A tyrosine on one of the target's helices sits among the CDR2 side chains of the starting nanobody, in a site that also holds acidic and basic residues. The target is a carboxymuconolactone decarboxylase-like domain-containing protein from Nocardia. Every structure and binding effect described here is predicted by computation, not measured.

Target sequence: MWLGAVESGHDRVARTVLGGIRRSSRMEPPAVLKLLFYRHRFFGTPLSDMFQQSLRGPSFWTVAEREIFATATSEANECPFCYSAHHAIAGAYIDIGVVDRALTDNGDSPMRPEAQAMIEFLRRMTRDPDGLTPADADKVRQAGVSDEAFEEAVWVGTFFNVINRMLNTFGAPALDERGSRVGARFIKSFGYRVPAPIRLFSRGT

Starting nanobody: QLQLVESGGGLVQAGGSMRLSCAASRNIENDRMGWHRQAPGKQRELVAKIMFTVTYYADSVKGRFTISRDNTKNTVYLQMNSLKVEDTAVYYCAAVDMRYGITYWGQGTQVTVSS

Computed backbone of the complex, before any changes:
């Protein structure tokens, strides 16, 4: 990553946790962890809690659908790290061919009409936010999406617009096949919250 | 505008190999690049795609076809091995400009696999 502080400017608890991950995985920690742990009180811990709630909390949308929303948003932002990561995470919950067909503009989407309409909305929200009108939201409602479900998916798209910009700003590279597979298994097993040592040292601002 | 020009098609015997190339008129590093095919009397189908480091293959071609790209040459390749008669189709290069959601198509190149 382009900013040295994000690579190595961590506080003691973050350095310890990153060192533990480095030793136990025998891999360099992925760029997103270095970013989230750098300013974990201000940014990393609050954002990871919002990811956990929006991507794994109670929702009209399945886990796979929300990971596809994240992947579509990341693709529209041209975020190599987030696209490779969330493509792989989605594939841990649903057949990867379904993920790729849902994201292909001219393919037959296997997604339910509600989800496909929401994917198209999140793409438009990401590509051309200034051009959004009430008619864009009406298309989603006409596909059968309630106001509550719409809001839930918009939160996913919004938080991914945030992290896409941060990772692109610092030049986070795409994950390779091994990195994306390992990351997908980790997220499936443990979710999005930062590790407990980081979280405890982020409380009580 | 993006222009795409396919090359490398032609006649090949079953079991043979062929490589298709698609030259783009600009840098394609951030585009979703893909190969589609249309056999006579059938609808166009996705064969392979690449976005950053992530590749996808249709089940009918997994293990036989490989998509790759050379961003320094603005070129995408489809390596086709162990070709079958049912691989006979017009093959189209596609690029999706992810910033605008616009799909660009090449003119297509015929691949004919003889028994």

Numbering is sequential along each chain and follows no antibody scheme. Each mutant is made from and compared with the current lead, initially the starting nanobody.

Gly101Trp, in CDR3, is predicted to weaken binding. The glycine only grazes target Asp105 and Arg127, and the mutant cannot be placed reliably. The indole may be too bulky, but no contacts are available to confirm this.

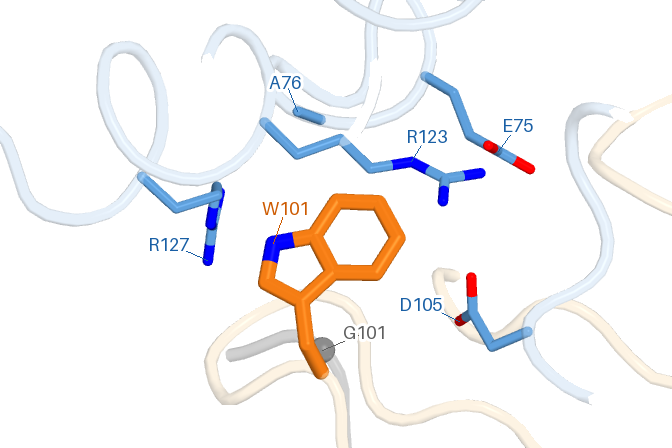
Gly101Trp, with the old residue in gray, the new one in orange, and target residues including Asp105 and Arg127 in blue. Dashes in these pictures mark polar contacts in a single prediction; only those that persist from model to model count as bonds in the text.

Met98Pro, in CDR3, comes out ahead in the prediction and becomes the current lead. Proline keeps methionine's packing against target Glu75 and backbone hydrogen bond to target Arg127, and also reaches target Glu78. That glutamate gains a hydrogen bond from binder Asn30 and a salt bridge from binder Arg99, suggesting that the rigid ring holds the loop in a useful shape.

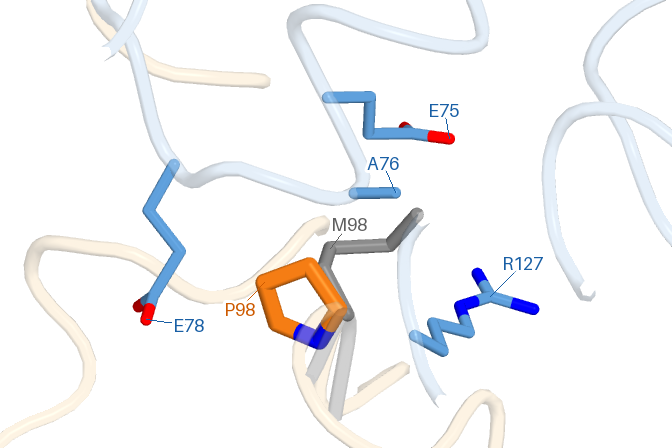
Met98Pro with target Glu75, Glu78 and Arg127.

With Pro98Tyr, predicted affinity decreases sharply. Proline fits against target Glu75 and Glu78, whereas the tyrosine mutant yields no trustworthy binding geometry. Losing the backbone restraint may contribute, along with the added bulk.

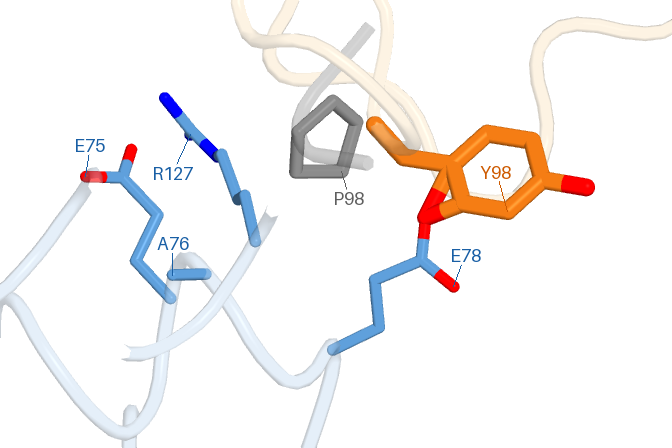
Pro98Tyr with target Glu75, Glu78 and Arg127.

Tyr100Asp, in CDR3, leaves predicted affinity about the same and is not kept. Both side chains merely brush target Arg127, so the new carboxylate finds no salt bridge. Packing is lost between binder Pro98 and target Glu75, and between binder Arg99 and target Glu78, without evident cost.

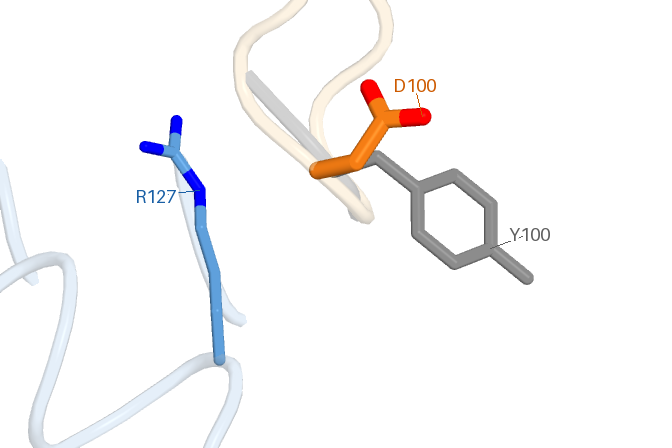
Tyr100Asp with target Arg127.

Arg32Gly, in CDR1, is expected to hurt. Although near the like-charged target Arg123, the arginine forms salt bridges with target Glu75 and Asp105 and a hydrogen bond to the backbone of target Leu103. Glycine replaces none of these, and binder Lys49 also loses its hold on target Asp100. The lost charge pairing probably explains the decline.

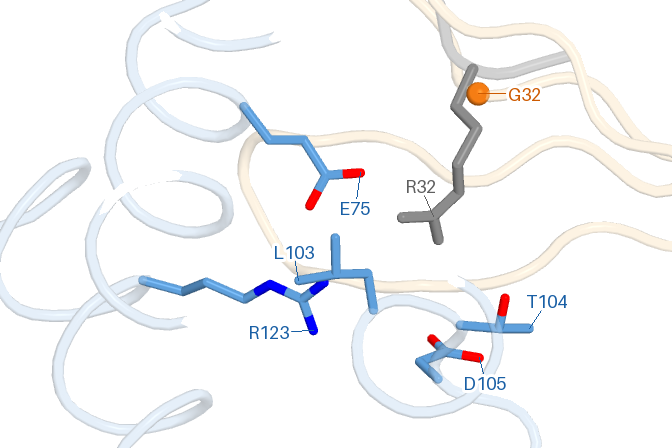
Arg32Gly with target Glu75, Leu103, Asp105 and Arg123.

Asp97Arg, in CDR3, is predicted to strengthen binding and joins Met98Pro in the current lead. The aspartate, close to target Glu78 in the starting design, has no persistent contact by this stage, and arginine touches that glutamate only lightly. Binder Arg99 gains backbone-mediated hydrogen bonds with target Asn77 and Glu78, while binder Asn30 loses its hydrogen bond and binder Met51 leaves target Glu75. A positive charge plausibly helps the loop settle beside this acidic patch.

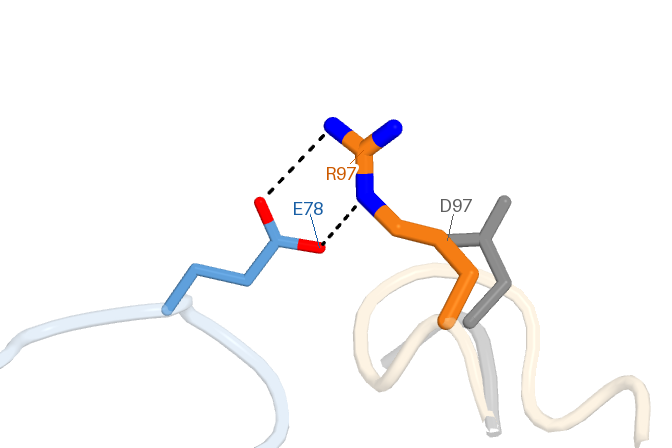
Asp97Arg with target Glu78.

For Arg99Leu, in CDR3, the predicted effect is strongly negative. Leucine retains the packing and backbone hydrogen bond with target Glu78, but loses the salt bridge to it and the hydrogen bond to the backbone of target Asn77. This points to the charged guanidinium group as the valuable part of the arginine.

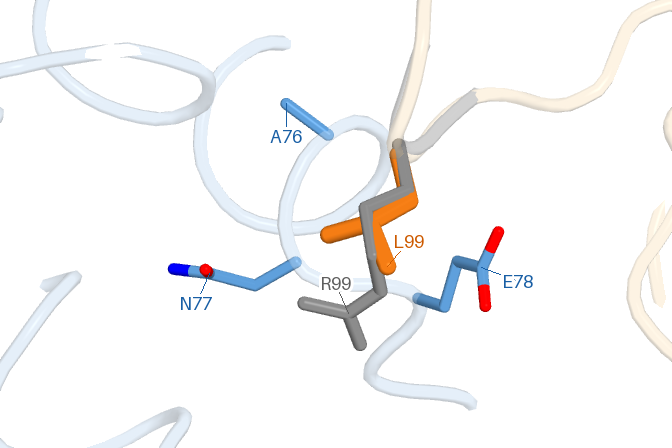
Arg99Leu with target Asn77 and Glu78.

Lys49Ala/Arg99Trp comes out far behind in the prediction. In CDR2, alanine gives up lysine's salt bridge, hydrogen bond and packing with target Asp100. Tryptophan leaves target Asn77 and Glu78 to rest on target Arg127. The nanobody shifts, and its Arg32 trades target Asp105 for Asp100. Both swaps remove a charge pair, so their shares of the loss are unclear.

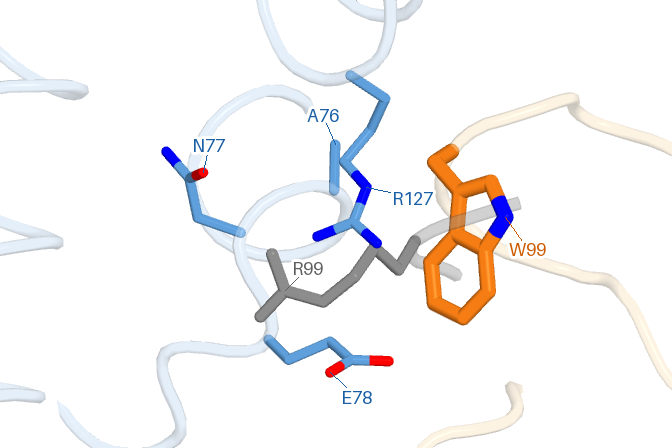
Arg99Trp with target Asn77, Glu78 and Arg127.

Arg32Tyr/Gly101Asp is predicted to weaken binding greatly. Tyrosine still lies against target Glu75 but lacks arginine's salt bridges and hydrogen bond, and binder Lys49 again separates from target Asp100. The new aspartate pairs with target Arg127 while approaching the like-charged target Asp105. The added salt bridge apparently cannot offset the other changes.

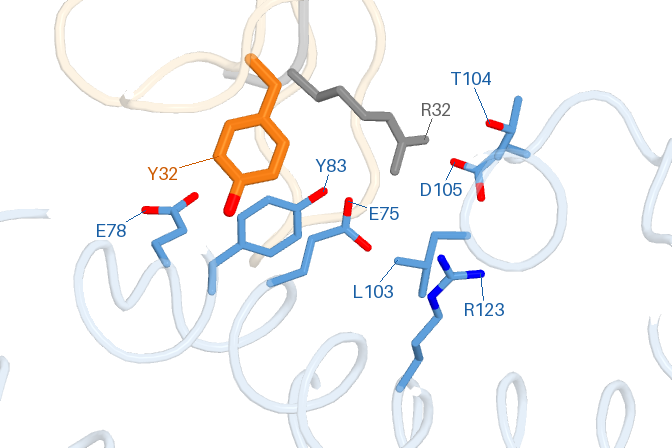
Arg32Tyr with target Glu75, Leu103, Asp105 and Arg123.

Phe52Tyr/Gly101Phe brings a large decrease in predicted affinity. In CDR2, Phe52 covers target Glu78, Cys79, Pro80 and the helical Tyr83, but its replacement keeps only Pro80 and Tyr83. The new CDR3 phenylalanine leans on target Arg123, while binder Arg99 loses its hydrogen bonds with target Asn77 and Glu78 and nears target Arg127. Either the added hydroxyl or the bulk in CDR3 could be responsible.

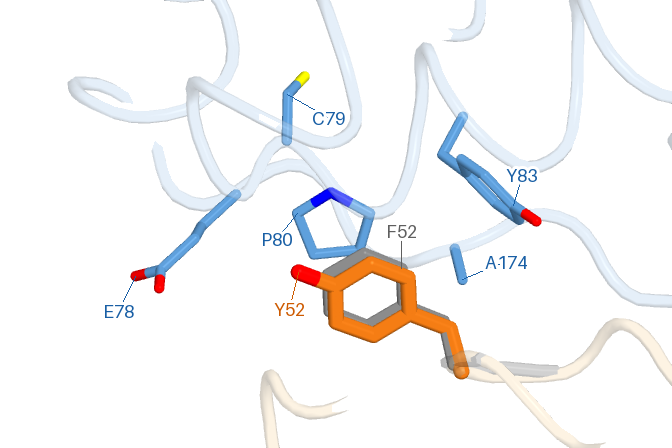
Phe52Tyr with target Glu78, Cys79, Pro80 and Tyr83.

Phe52His/Tyr100Trp is expected to hurt badly. No dependable model of the complex emerges, so new contacts cannot be read. A smaller, more polar histidine may suit the surface around target Pro80 and Tyr83 poorly, though the tryptophan's part is unresolved.

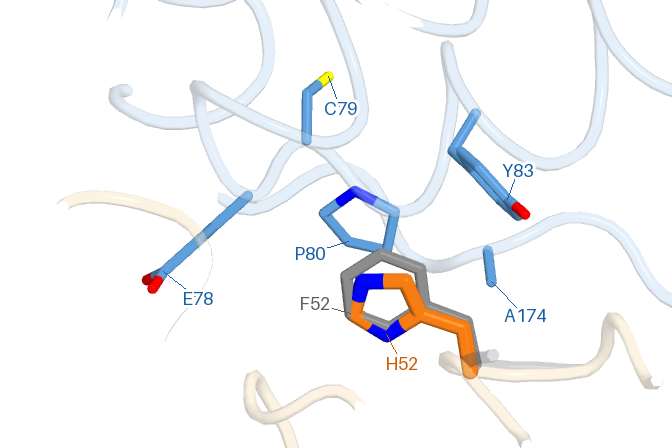
Phe52His with target Glu78, Cys79, Pro80 and Tyr83.

Thr53Tyr, in CDR2, comes out behind in the prediction. Threonine touches target Ala174 and hydrogen-bonds to the backbone of target Leu175. Tyrosine keeps these contacts, extends its packing to target Ser84 and Leu175 through Glu177, and adds hydrogen bonds to target Asp176, Glu177 and Ser180. This richer set of contacts does not explain the result.

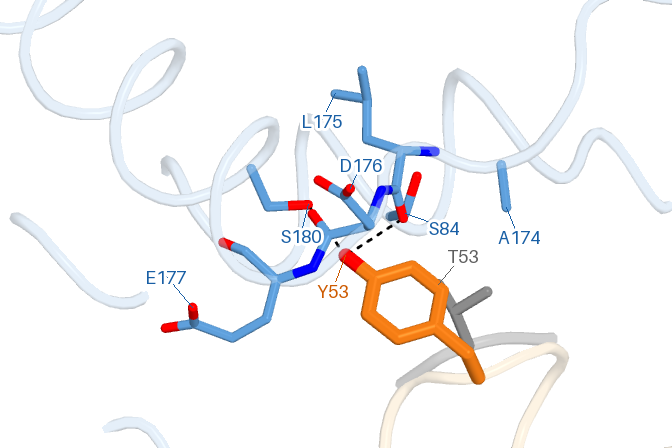
Thr53Tyr with target Ser84, Ala174 through Glu177, and Ser180.

For Tyr56Arg/Arg97Gln, the predicted effect is large and negative. In CDR2, tyrosine rests on target Gly97 and Asp100, whereas arginine lies against target Ile96 and Asp100 and forms a salt bridge with the latter. Glutamine loses the light contact with target Glu78. Binder Arg32 also drops its bridge to target Asp105, and binder Lys49 and Arg99 lose hydrogen bonds to the target backbone. These disruptions may outweigh the new charge pair, but neither swap is isolated.

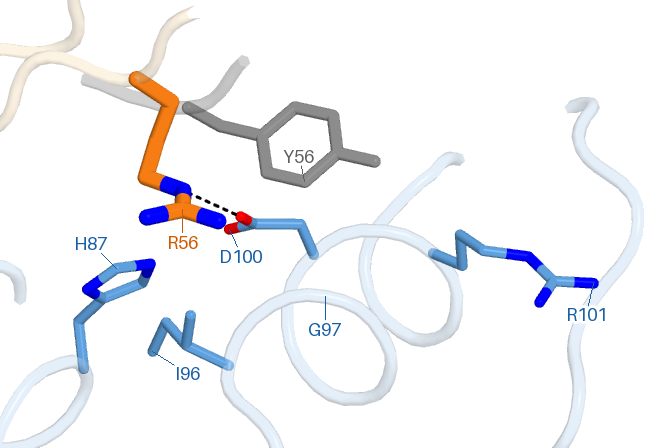
Tyr56Arg with target Ile96, Gly97 and Asp100.

Tyr100Leu comes out level in the prediction, and the current lead stands. Leucine, like tyrosine, scarcely reaches target Arg127, suggesting that the aromatic ring contributes little.

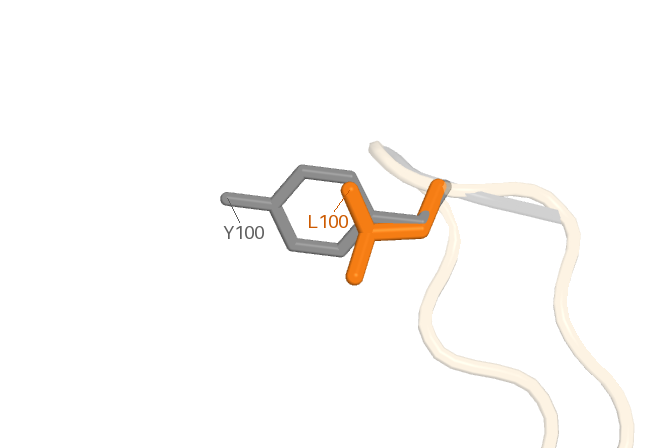
Tyr100Leu, with no target residue close enough to be drawn.

Val96Asn, in CDR3, has a roughly neutral predicted effect and is not carried forward. Asparagine turns valine's marginal contact with target Asp105 into a hydrogen bond. Binder Lys49 gains a hydrogen bond to target Tyr83 but loses its packing and hydrogen bond with target Asp100, so gains and losses may cancel.

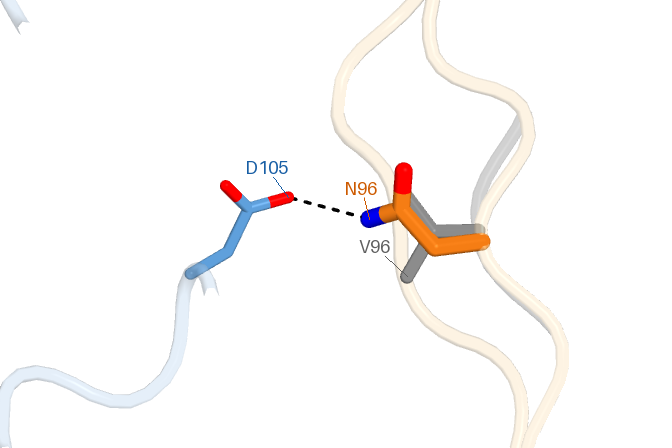
Val96Asn with target Asp105.

With Lys49Asn/Pro98Tyr, predicted affinity decreases. Asparagine hydrogen-bonds to target Thr104 in place of lysine's contacts with target Asp100. Tyrosine here settles against target Glu75, Ala76 and Arg123 and bonds to the backbone of target Leu103, giving up proline's contacts with target Glu78 and Arg127. Binder Arg32 loses its bridge to target Asp105, and binder Arg99 its hydrogen bonds. Tyrosine can therefore fit, but the combination seems to disturb the polar network.

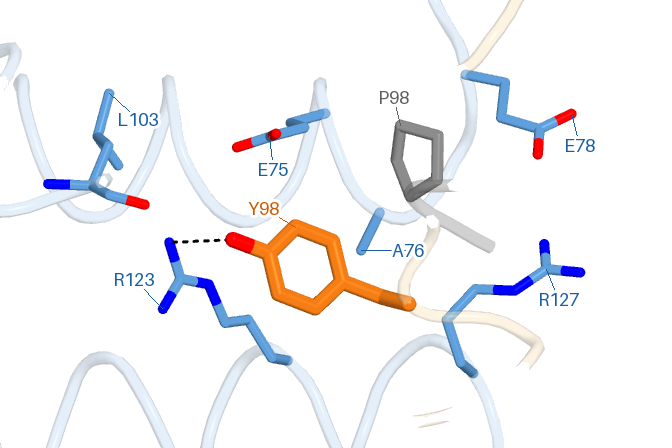
Pro98Tyr with target Glu75, Glu78, Leu103, Arg123 and Arg127.

Tyr100Ala is expected neither to help nor to hurt, and is not kept. Alanine has the same faint contact with target Arg127, consistent with a side chain at the margin of the interface.

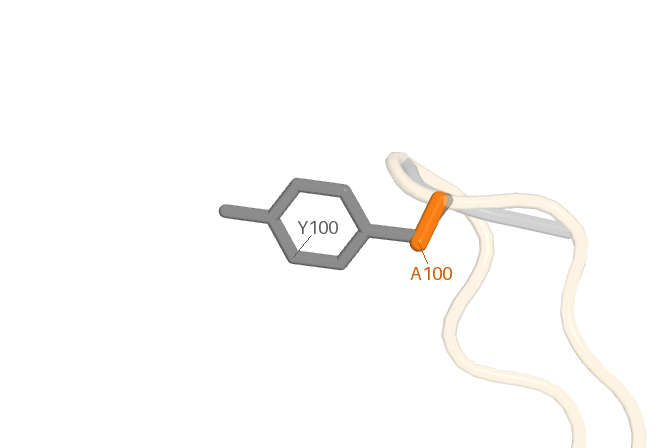
Tyr100Ala, with no target residue near enough to be shown.

With Tyr57Glu/Val96Thr, predicted affinity increases, and both swaps enter the current lead. Position 57, in CDR2, has no lasting target contact before or after, and threonine, like valine, only skims target Asp105. The contacts do not account for the gain, and neither swap can be credited alone.

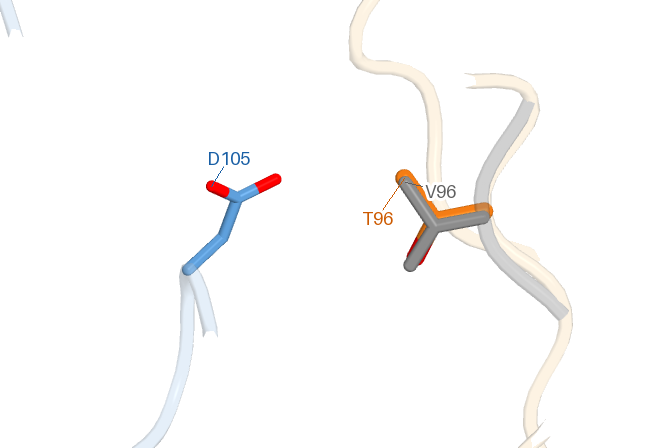
Val96Thr with target Asp105.

The best design overall is Tyr57Glu/Val96Thr/Asp97Arg/Met98Pro, which comes out far ahead of the starting nanobody in the prediction. In its confidently modelled interface, binder Arg97 joins Arg99 in forming a salt bridge with target Glu78, and framework Leu46 and Trp105 rest on target Thr104 and Asn106, respectively.

Final nanobody: QLQLVESGGGLVQAGGSMRLSCAASRNIENDRMGWHRQAPGKQRELVAKIMFTVTYEADSVKGRFTISRDNTKNTVYLQMNSLKVEDTAVYYCAATRPRYGITYWGQGTQVTVSS

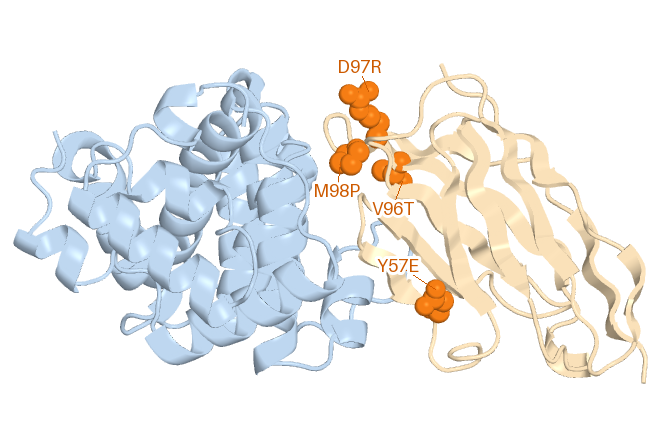
The final complex, with the target in pale blue, the binder in pale orange and side chains that differ from the start as orange spheres.

The predictions favor a binder that meets this target's acidic residues with long, positively charged side chains: Arg32 for target Glu75 and Asp105, Arg97 and Arg99 for target Glu78, and probably Lys49 for target Asp100. They favor proline at binder position 98 and threonine over tyrosine at 53. Binder Met51, Phe52 and Val54 supply nonpolar packing around target Tyr83, and binder Tyr56 covers target Gly97 and Asp100. The evidence at 49, 52 and 56 comes only from paired swaps, and 51 and 54 are untested. Binder Glu57 and Thr96 are favored together, while position 100 tolerates aspartate, leucine or alanine.

The predictions argue against removing the paired positive charges, placing tyrosine at 98 and, less certainly, making 52 more polar or replacing glycine at 101 with a larger residue. They give little reason to add contacts at the expense of the existing salt bridges and backbone hydrogen bonds.